The target was FAD assembly factor SdhE from Arthrobacter.

Target sequence: MEASHLDKQRKLTWLAIRTADLNLQDVWVRYFSLAGSVDEYELDAYLHGLIVLPPLECDLIAEAVNELIDEIPPLPRAPYRADLST

Starting minibinder sequence: SEREELRREIEEMGRRNLERLRELREAAAENVERFLAADDSERSRRDGREALEHQDRRIEDGERGMAELLTDEGLERLAEIRRRSQ

The predicted pose of the binder on its target:
Amino acid sequence: MEASHLDKQRKLTWLAIRTADLNLQDVWVRYFSLAGSVDEYELDAYLHGLIVLPPLECDLIAEAVNELIDEIPPLPRAPYRADLST
Amino acid sequence: SEREELRREIEEMGRRNLERLRELREAAAENVERFLAADDSERSRRDGREALEHQDRRIEDGERGMAELLTDEGLERLAEIRRRSQ
């Protein structure tokens, strides 16, 4: 049984969502675009540890979260003085 | 072939999911109409427009995501996720 791995996945997925400041509605829409079958209320309940989802759905949620993270613009970098002169 | 069966499965699930998003947009439009019938003000009209624009963005995001999923690269990525989830 991999129940402990599934619960660890849930916690780390939730941590990623909070850390990246992602909107749960955006996560759900992205998950739906990956052919996910779980509705928005069930997604929310899963992330809060209230229900268990099949492993495939958990992985699709993780993929959705990671796709959104990859779309976050990189932070601006500080220039050297030379970068400001030609 | 197995690839064609996967594509058909994903197209059907995607169609169902996009239909769900459009149903939510229709429900939002009905709610805006009821809200304006009770309080027809400039603020209420602005809030209604913003609510529907939000739903339209969700549909656009879902359509774009599904189009990306149905490419050869998207289907290969999904098949990999499904294999790892078994």
């Amino acid at each position: 049984m991999e129940a402990s791995h599934l619960d660890k996945q849930r916690k780390l997925t939730w941590l990623a969502i909070r850390t990246a400041d992602l909107n749960l509605q955006d996560v759900w829409v992205r998950y739906f675009s990956l052919a996910g079958s779980v509705d928005e209320y069930e997604l929310d309940a899963y992330l809060h540890g209230l229900i268990v989802l099949p492993p495939l759905e958990c992985d699709l949620i993780a993929e959705a979260v990671n796709e959104l993270i990859d779309e976050i613009p990189p932070l601006p970098r500080a220039p050297y003085r030379a970068d400001l002169s030609t | 072939s197995e690839r064609e069966e996967l594509r058909r499965e994903i197209e059907e699930m995607g169609r169902r999911n996009l239909e769900r998003l459009r149903e939510l947009r229709e429900a939002a439009a009905e709610n805006v109409e009821r809200f304006l019938a009770a309080d027809d003000s400039e603020r209420s009209r602005r809030d209604g427009r913003e609510a529907l624009e939000h739903q339209d963005r969700r549909i656009e995001d879902g359509e774009r995501g599904m189009a990306e999923l149905l490419t050869d690269e998207g289907l290969e990525r999904l098949a990999e996720i499904r294999r790892r989830s078994q």

All structures and outcomes here were computed predictions, and none was tested experimentally.

## Step 1: R82V

The predicted effect of R82V on binding was strongly unfavorable compared with the starting design, the current lead. Binder R82, on helix 3, had rested against target L56, whereas the variant could not be placed reliably. Valine may have been too short to replace the aliphatic stem of arginine.

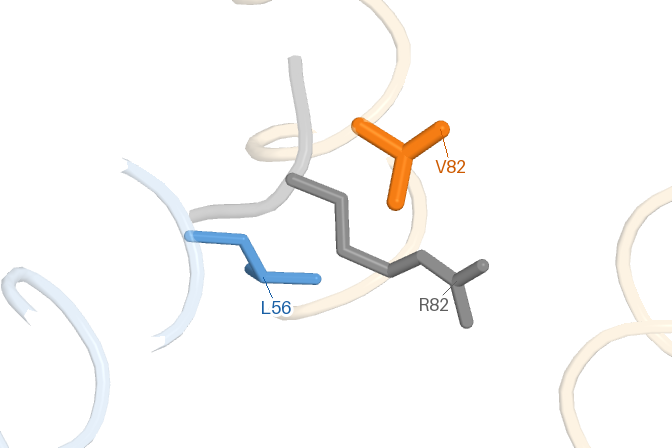
R82V overlaid on the lead's pose, with the old side chain in gray, the new one in orange and target L56 in blue. Only one of the repeated predictions is pictured each time, with dashes for its possible hydrogen bonds; the discussion ignores those that don't recur across predictions.

## Step 2: R58Q

Against the current lead, the R58Q variant was predicted to bind more weakly. On binder helix 2, R58 had lain against target W28 and V29 and formed a salt bridge with E40. The variant's pose was uncertain, but neutral glutamine could not keep that charge pair, a likely reason for the decline.

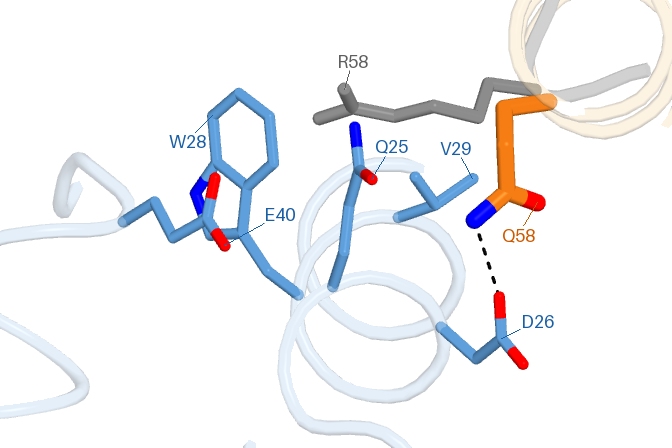
R58Q with target Q25, D26, W28, V29 and E40.

## Step 3: S85R

The sequence containing S85R was modelled as binding far more loosely. Binder S85, near the end of helix 3, had touched target L56 and hydrogen-bonded to D59. Arginine could in principle pair with that aspartate, but no dependable pose emerged, suggesting that its bulk outweighed its complementary charge.

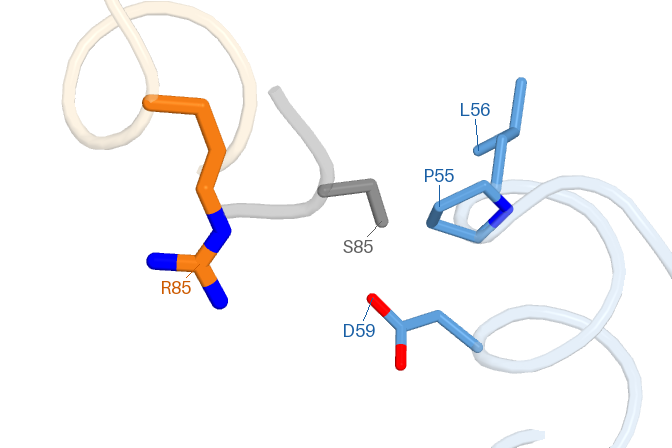
S85R overlaid on the lead's pose, with target P55, L56 and D59.

## Step 4: I81Y

Computationally, the binder carrying I81Y bound much less favorably than the current lead. I81 on binder helix 3 had nestled against target D59, L60 and E63. The variant had no clear placement, perhaps because a long aromatic side chain did not fit a space suited to compact isoleucine.

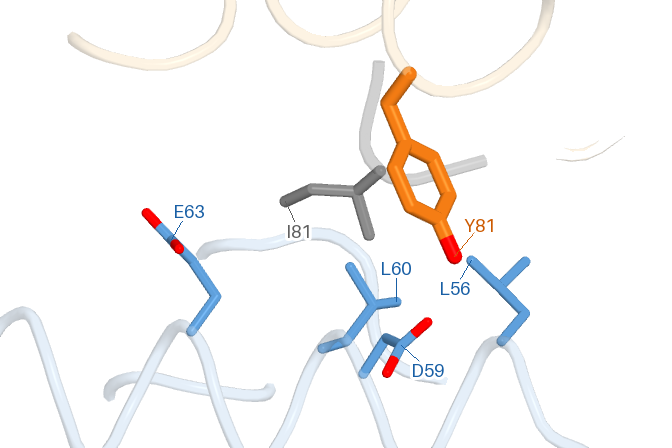
I81Y overlaid on the lead's pose, with target L56, D59, L60 and E63.

## Step 5: N17F

N17F had a strongly unfavorable effect on predicted binding. N17 on binder helix 1 had packed against target F32 and hydrogen-bonded to the backbone of F32 and G36. A phenylalanine side chain cannot make those bonds, which may explain why the variant found no convincing pose.

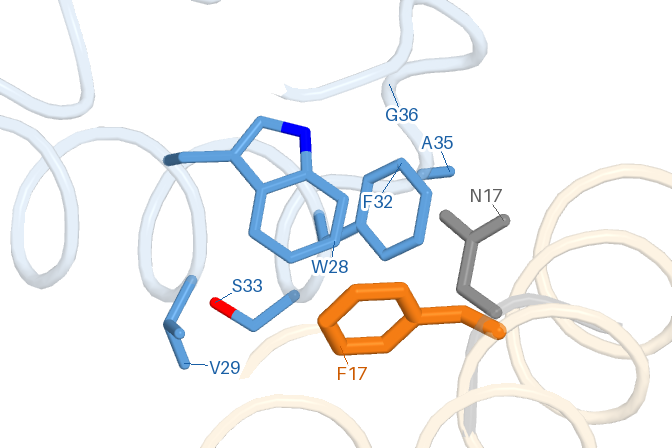
N17F overlaid on the lead's pose, with target W28, V29, F32, S33, A35 and G36.

## Step 6: R77K

Compared with the current lead, the R77K variant was predicted to bind more tightly. On binder helix 3, arginine and lysine both formed salt bridges with target E63 and E67, so the contacts did not explain the gain. R77K was carried forward, and this variant became the current lead.

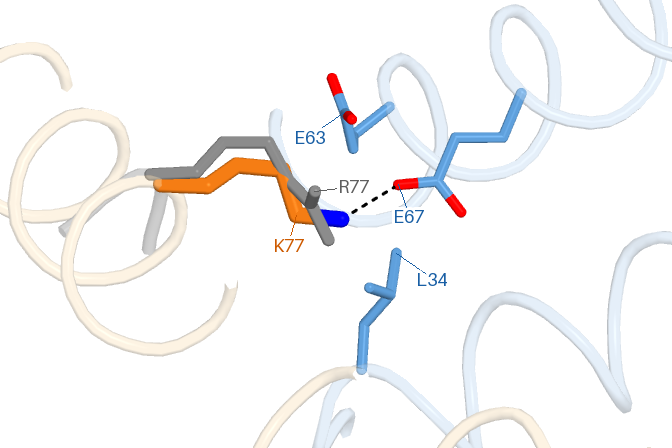
R77K with target L34, E63 and E67.

## Step 7: L21S

The sequence containing L21S was expected to bind much more loosely. In the current lead, L21 on helix 1 sat against the rings of target W28 and F32. Small, polar serine probably left this hydrophobic patch poorly covered, and the variant's position on the target was unresolved.

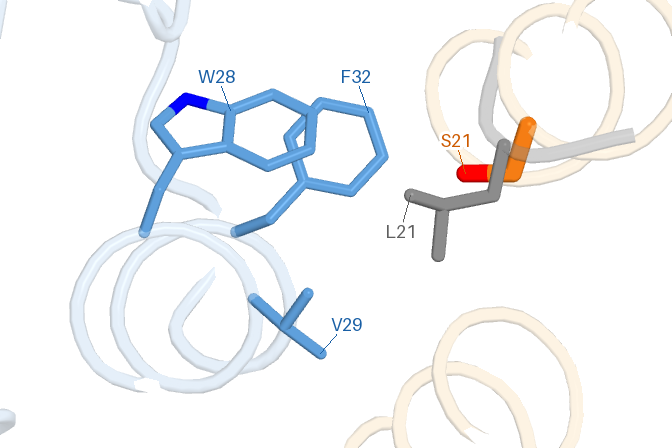
L21S with target W28, V29 and F32.

## Step 8: N17F

In the calculations, the binder carrying N17F, this time alongside K77, bound far less favorably than the current lead. The edit again removed the side chain that hydrogen-bonded to the backbone of target F32 and G36, and again gave no reliable pose. An aromatic ring seemed a poor substitute in either background.

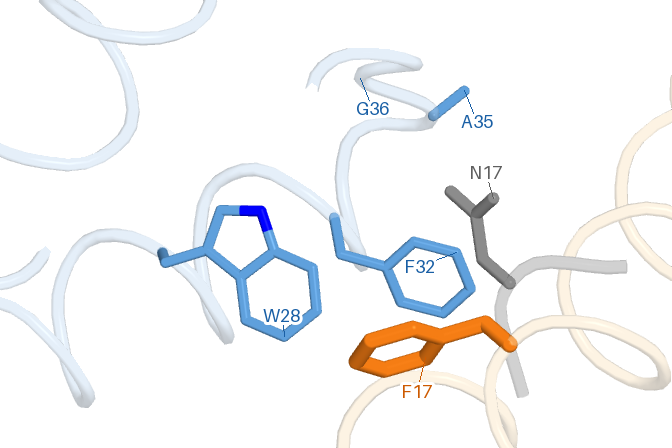
N17F with target W28, F32, A35 and G36.

## Step 9: G65Q

The computed effect of G65Q on binding was highly unfavorable. G65 on binder helix 2 had only grazed target S33, and the variant could not be positioned with confidence. Glycine may have allowed a close approach that glutamine obstructed.

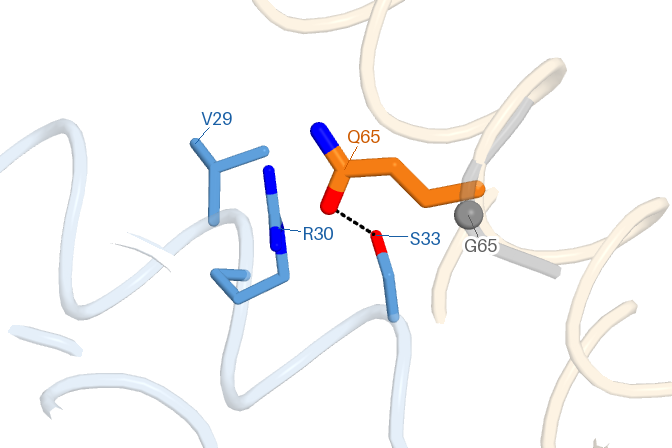
G65Q with target V29, R30 and S33.

## Step 10: M13Y

Set against the current lead, the M13Y variant had far weaker predicted binding. M13 on binder helix 1 had leaned on A35 in a target loop. The variant's arrangement was uncertain, but flexible methionine plausibly followed the loop's contour better than a rigid ring could.

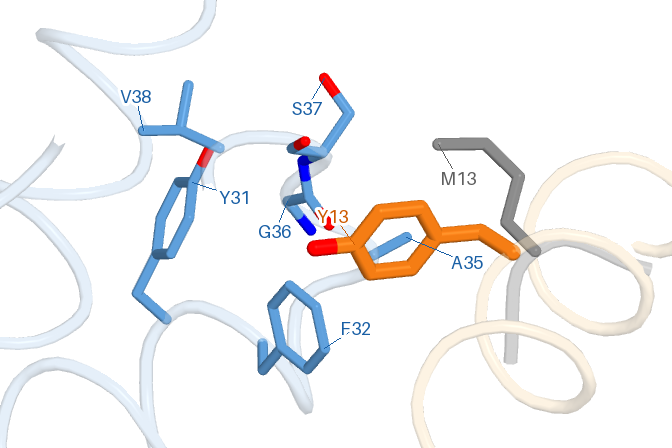
M13Y overlaid on the lead's pose, with target Y31, F32, A35, G36, S37 and V38.

## Step 11: Q55F

The sequence containing Q55F was predicted to hold the target much more loosely. Q55 on binder helix 2 had made no consistent contact with the target, and the variant yielded no trustworthy pose. The contacts left this result unexplained.

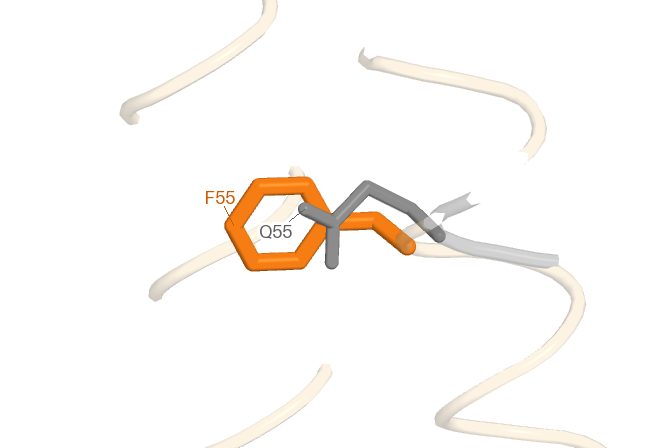
Q55F, with no target residue near enough to be drawn.

## Step 12: L21F

As modelled, the binder carrying L21F bound far less favorably than the current lead. Binder L21 had fitted against target W28 and F32, while the phenylalanine variant had no settled placement. Since serine also fared badly, the site appeared to need leucine's size and shape as well as its hydrophobicity.

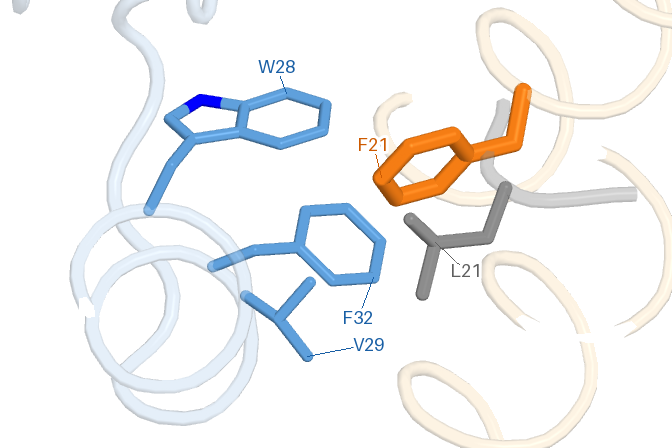
L21F with target W28, V29 and F32.

## Step 13: G62Y

G62Y had a large unfavorable effect on computed binding. G62 on binder helix 2 had made only glancing contact with target V29 and S33. With tyrosine the complex was poorly defined, possibly because the long, rigid side chain could not be accommodated against the target helix.

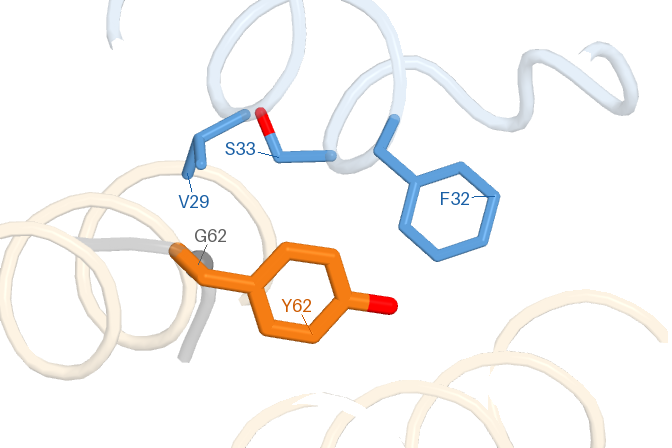
G62Y with target V29, F32 and S33.

## Step 14: K77N

Relative to the current lead, the K77N variant was expected to bind far more weakly. Binder K77 had paired with target E63 and E67, and the variant lacked a credible pose. Asparagine is short and neutral, whereas lysine and arginine had both bridged to the glutamates, so reach and positive charge probably mattered.

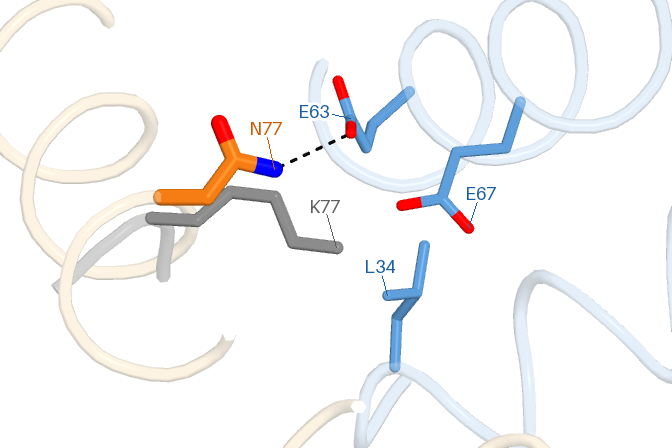
K77N with target L34, E63 and E67.

## Step 15: G62L

The sequence containing G62L was predicted to bind more tightly. Where glycine had just brushed target V29 and S33, binder L62 packed against target F32 and S33. Elsewhere, binder S85 lost its hydrogen bond to target D59. Leucine, smaller and more adaptable than tyrosine, seemed to fill a gap without overcrowding it. G62L joined R77K in the current lead.

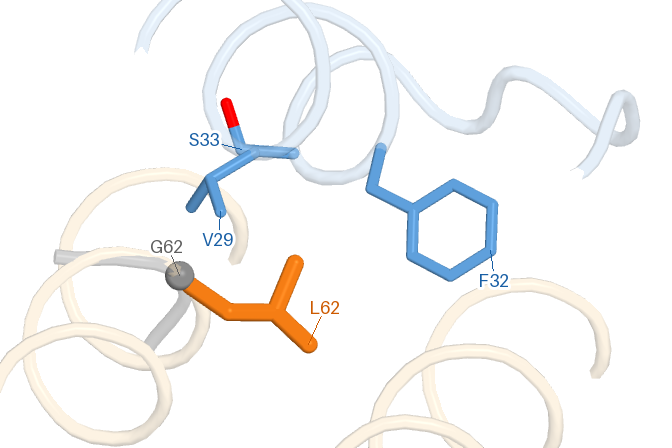
G62L with target V29, F32 and S33.

## Step 16: M66Y

Computationally, the binder carrying M66Y bound much less favorably than the current lead. M66 on binder helix 2 had rested on target S33. Y66 packed against target F32 and S33 and hydrogen-bonded to the backbone of F32 and A35. Binder S85 also regained its hydrogen bond to target D59, while binder I10 lost contact with target A35. Tyrosine may have disturbed the seating of helix 1, though the contacts did not clearly explain so large a drop.

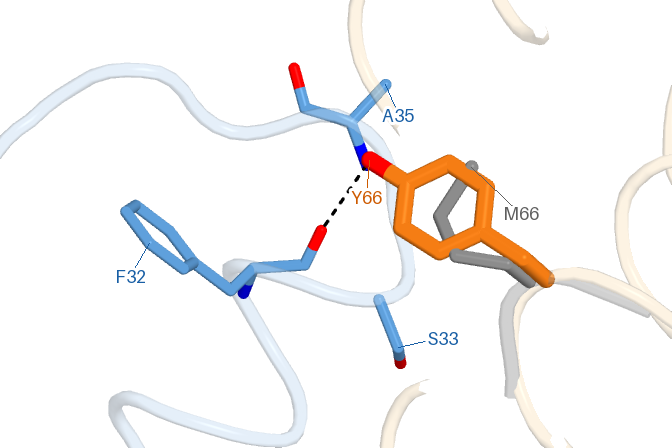
M66Y with target F32, S33 and A35.

## The final design and what the target favored

The best design carried R77K and G62L and was predicted to bind far better than the start, with a confidently modelled interface.

Final sequence: SEREELRREIEEMGRRNLERLRELREAAAENVERFLAADDSERSRRDGREALEHQDRRIEDLERGMAELLTDEGLEKLAEIRRRSQ

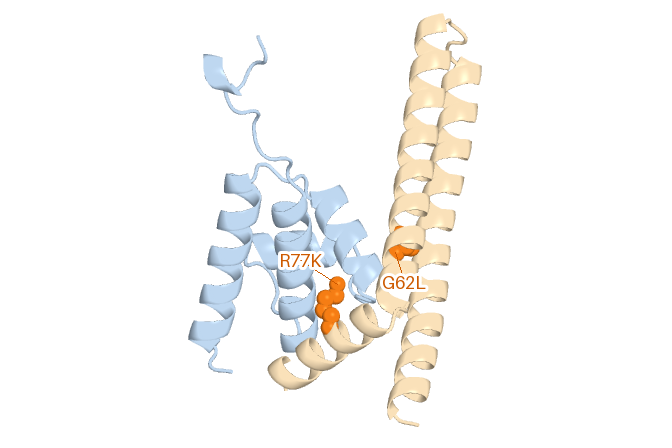
The whole final complex, with the target in pale blue, the binder in pale orange and binder L62 and K77 as orange spheres.

The predictions favored well-fitted hydrophobic side chains over the target stretch from W28 to A35: flexible methionine at binder positions 13 and 66, and leucine at 21 and 62. Binder I10, L24 and L69 also covered this surface, but were never varied.

Among polar residues, the predictions favored binder N17 for hydrogen bonds to the target backbone, R58 opposite target E40, and a long, positive side chain at 77 opposite target E63 and E67, with lysine ahead of arginine. Binder R20 paired with target D39 and binder H54 hydrogen-bonded to target Q25, though neither was edited. Against the target helix bearing L56, D59 and L60, the preferred binder residues were compact I81, long R82 and small S85.

The predictions argued against removing the charge at binder positions 58 or 77, shrinking 21 or 82, and placing long side chains at 65 or 85. Every aromatic replacement tried, at 13, 17, 21, 55, 62, 66 and 81, was strongly disfavored, even where it added contacts.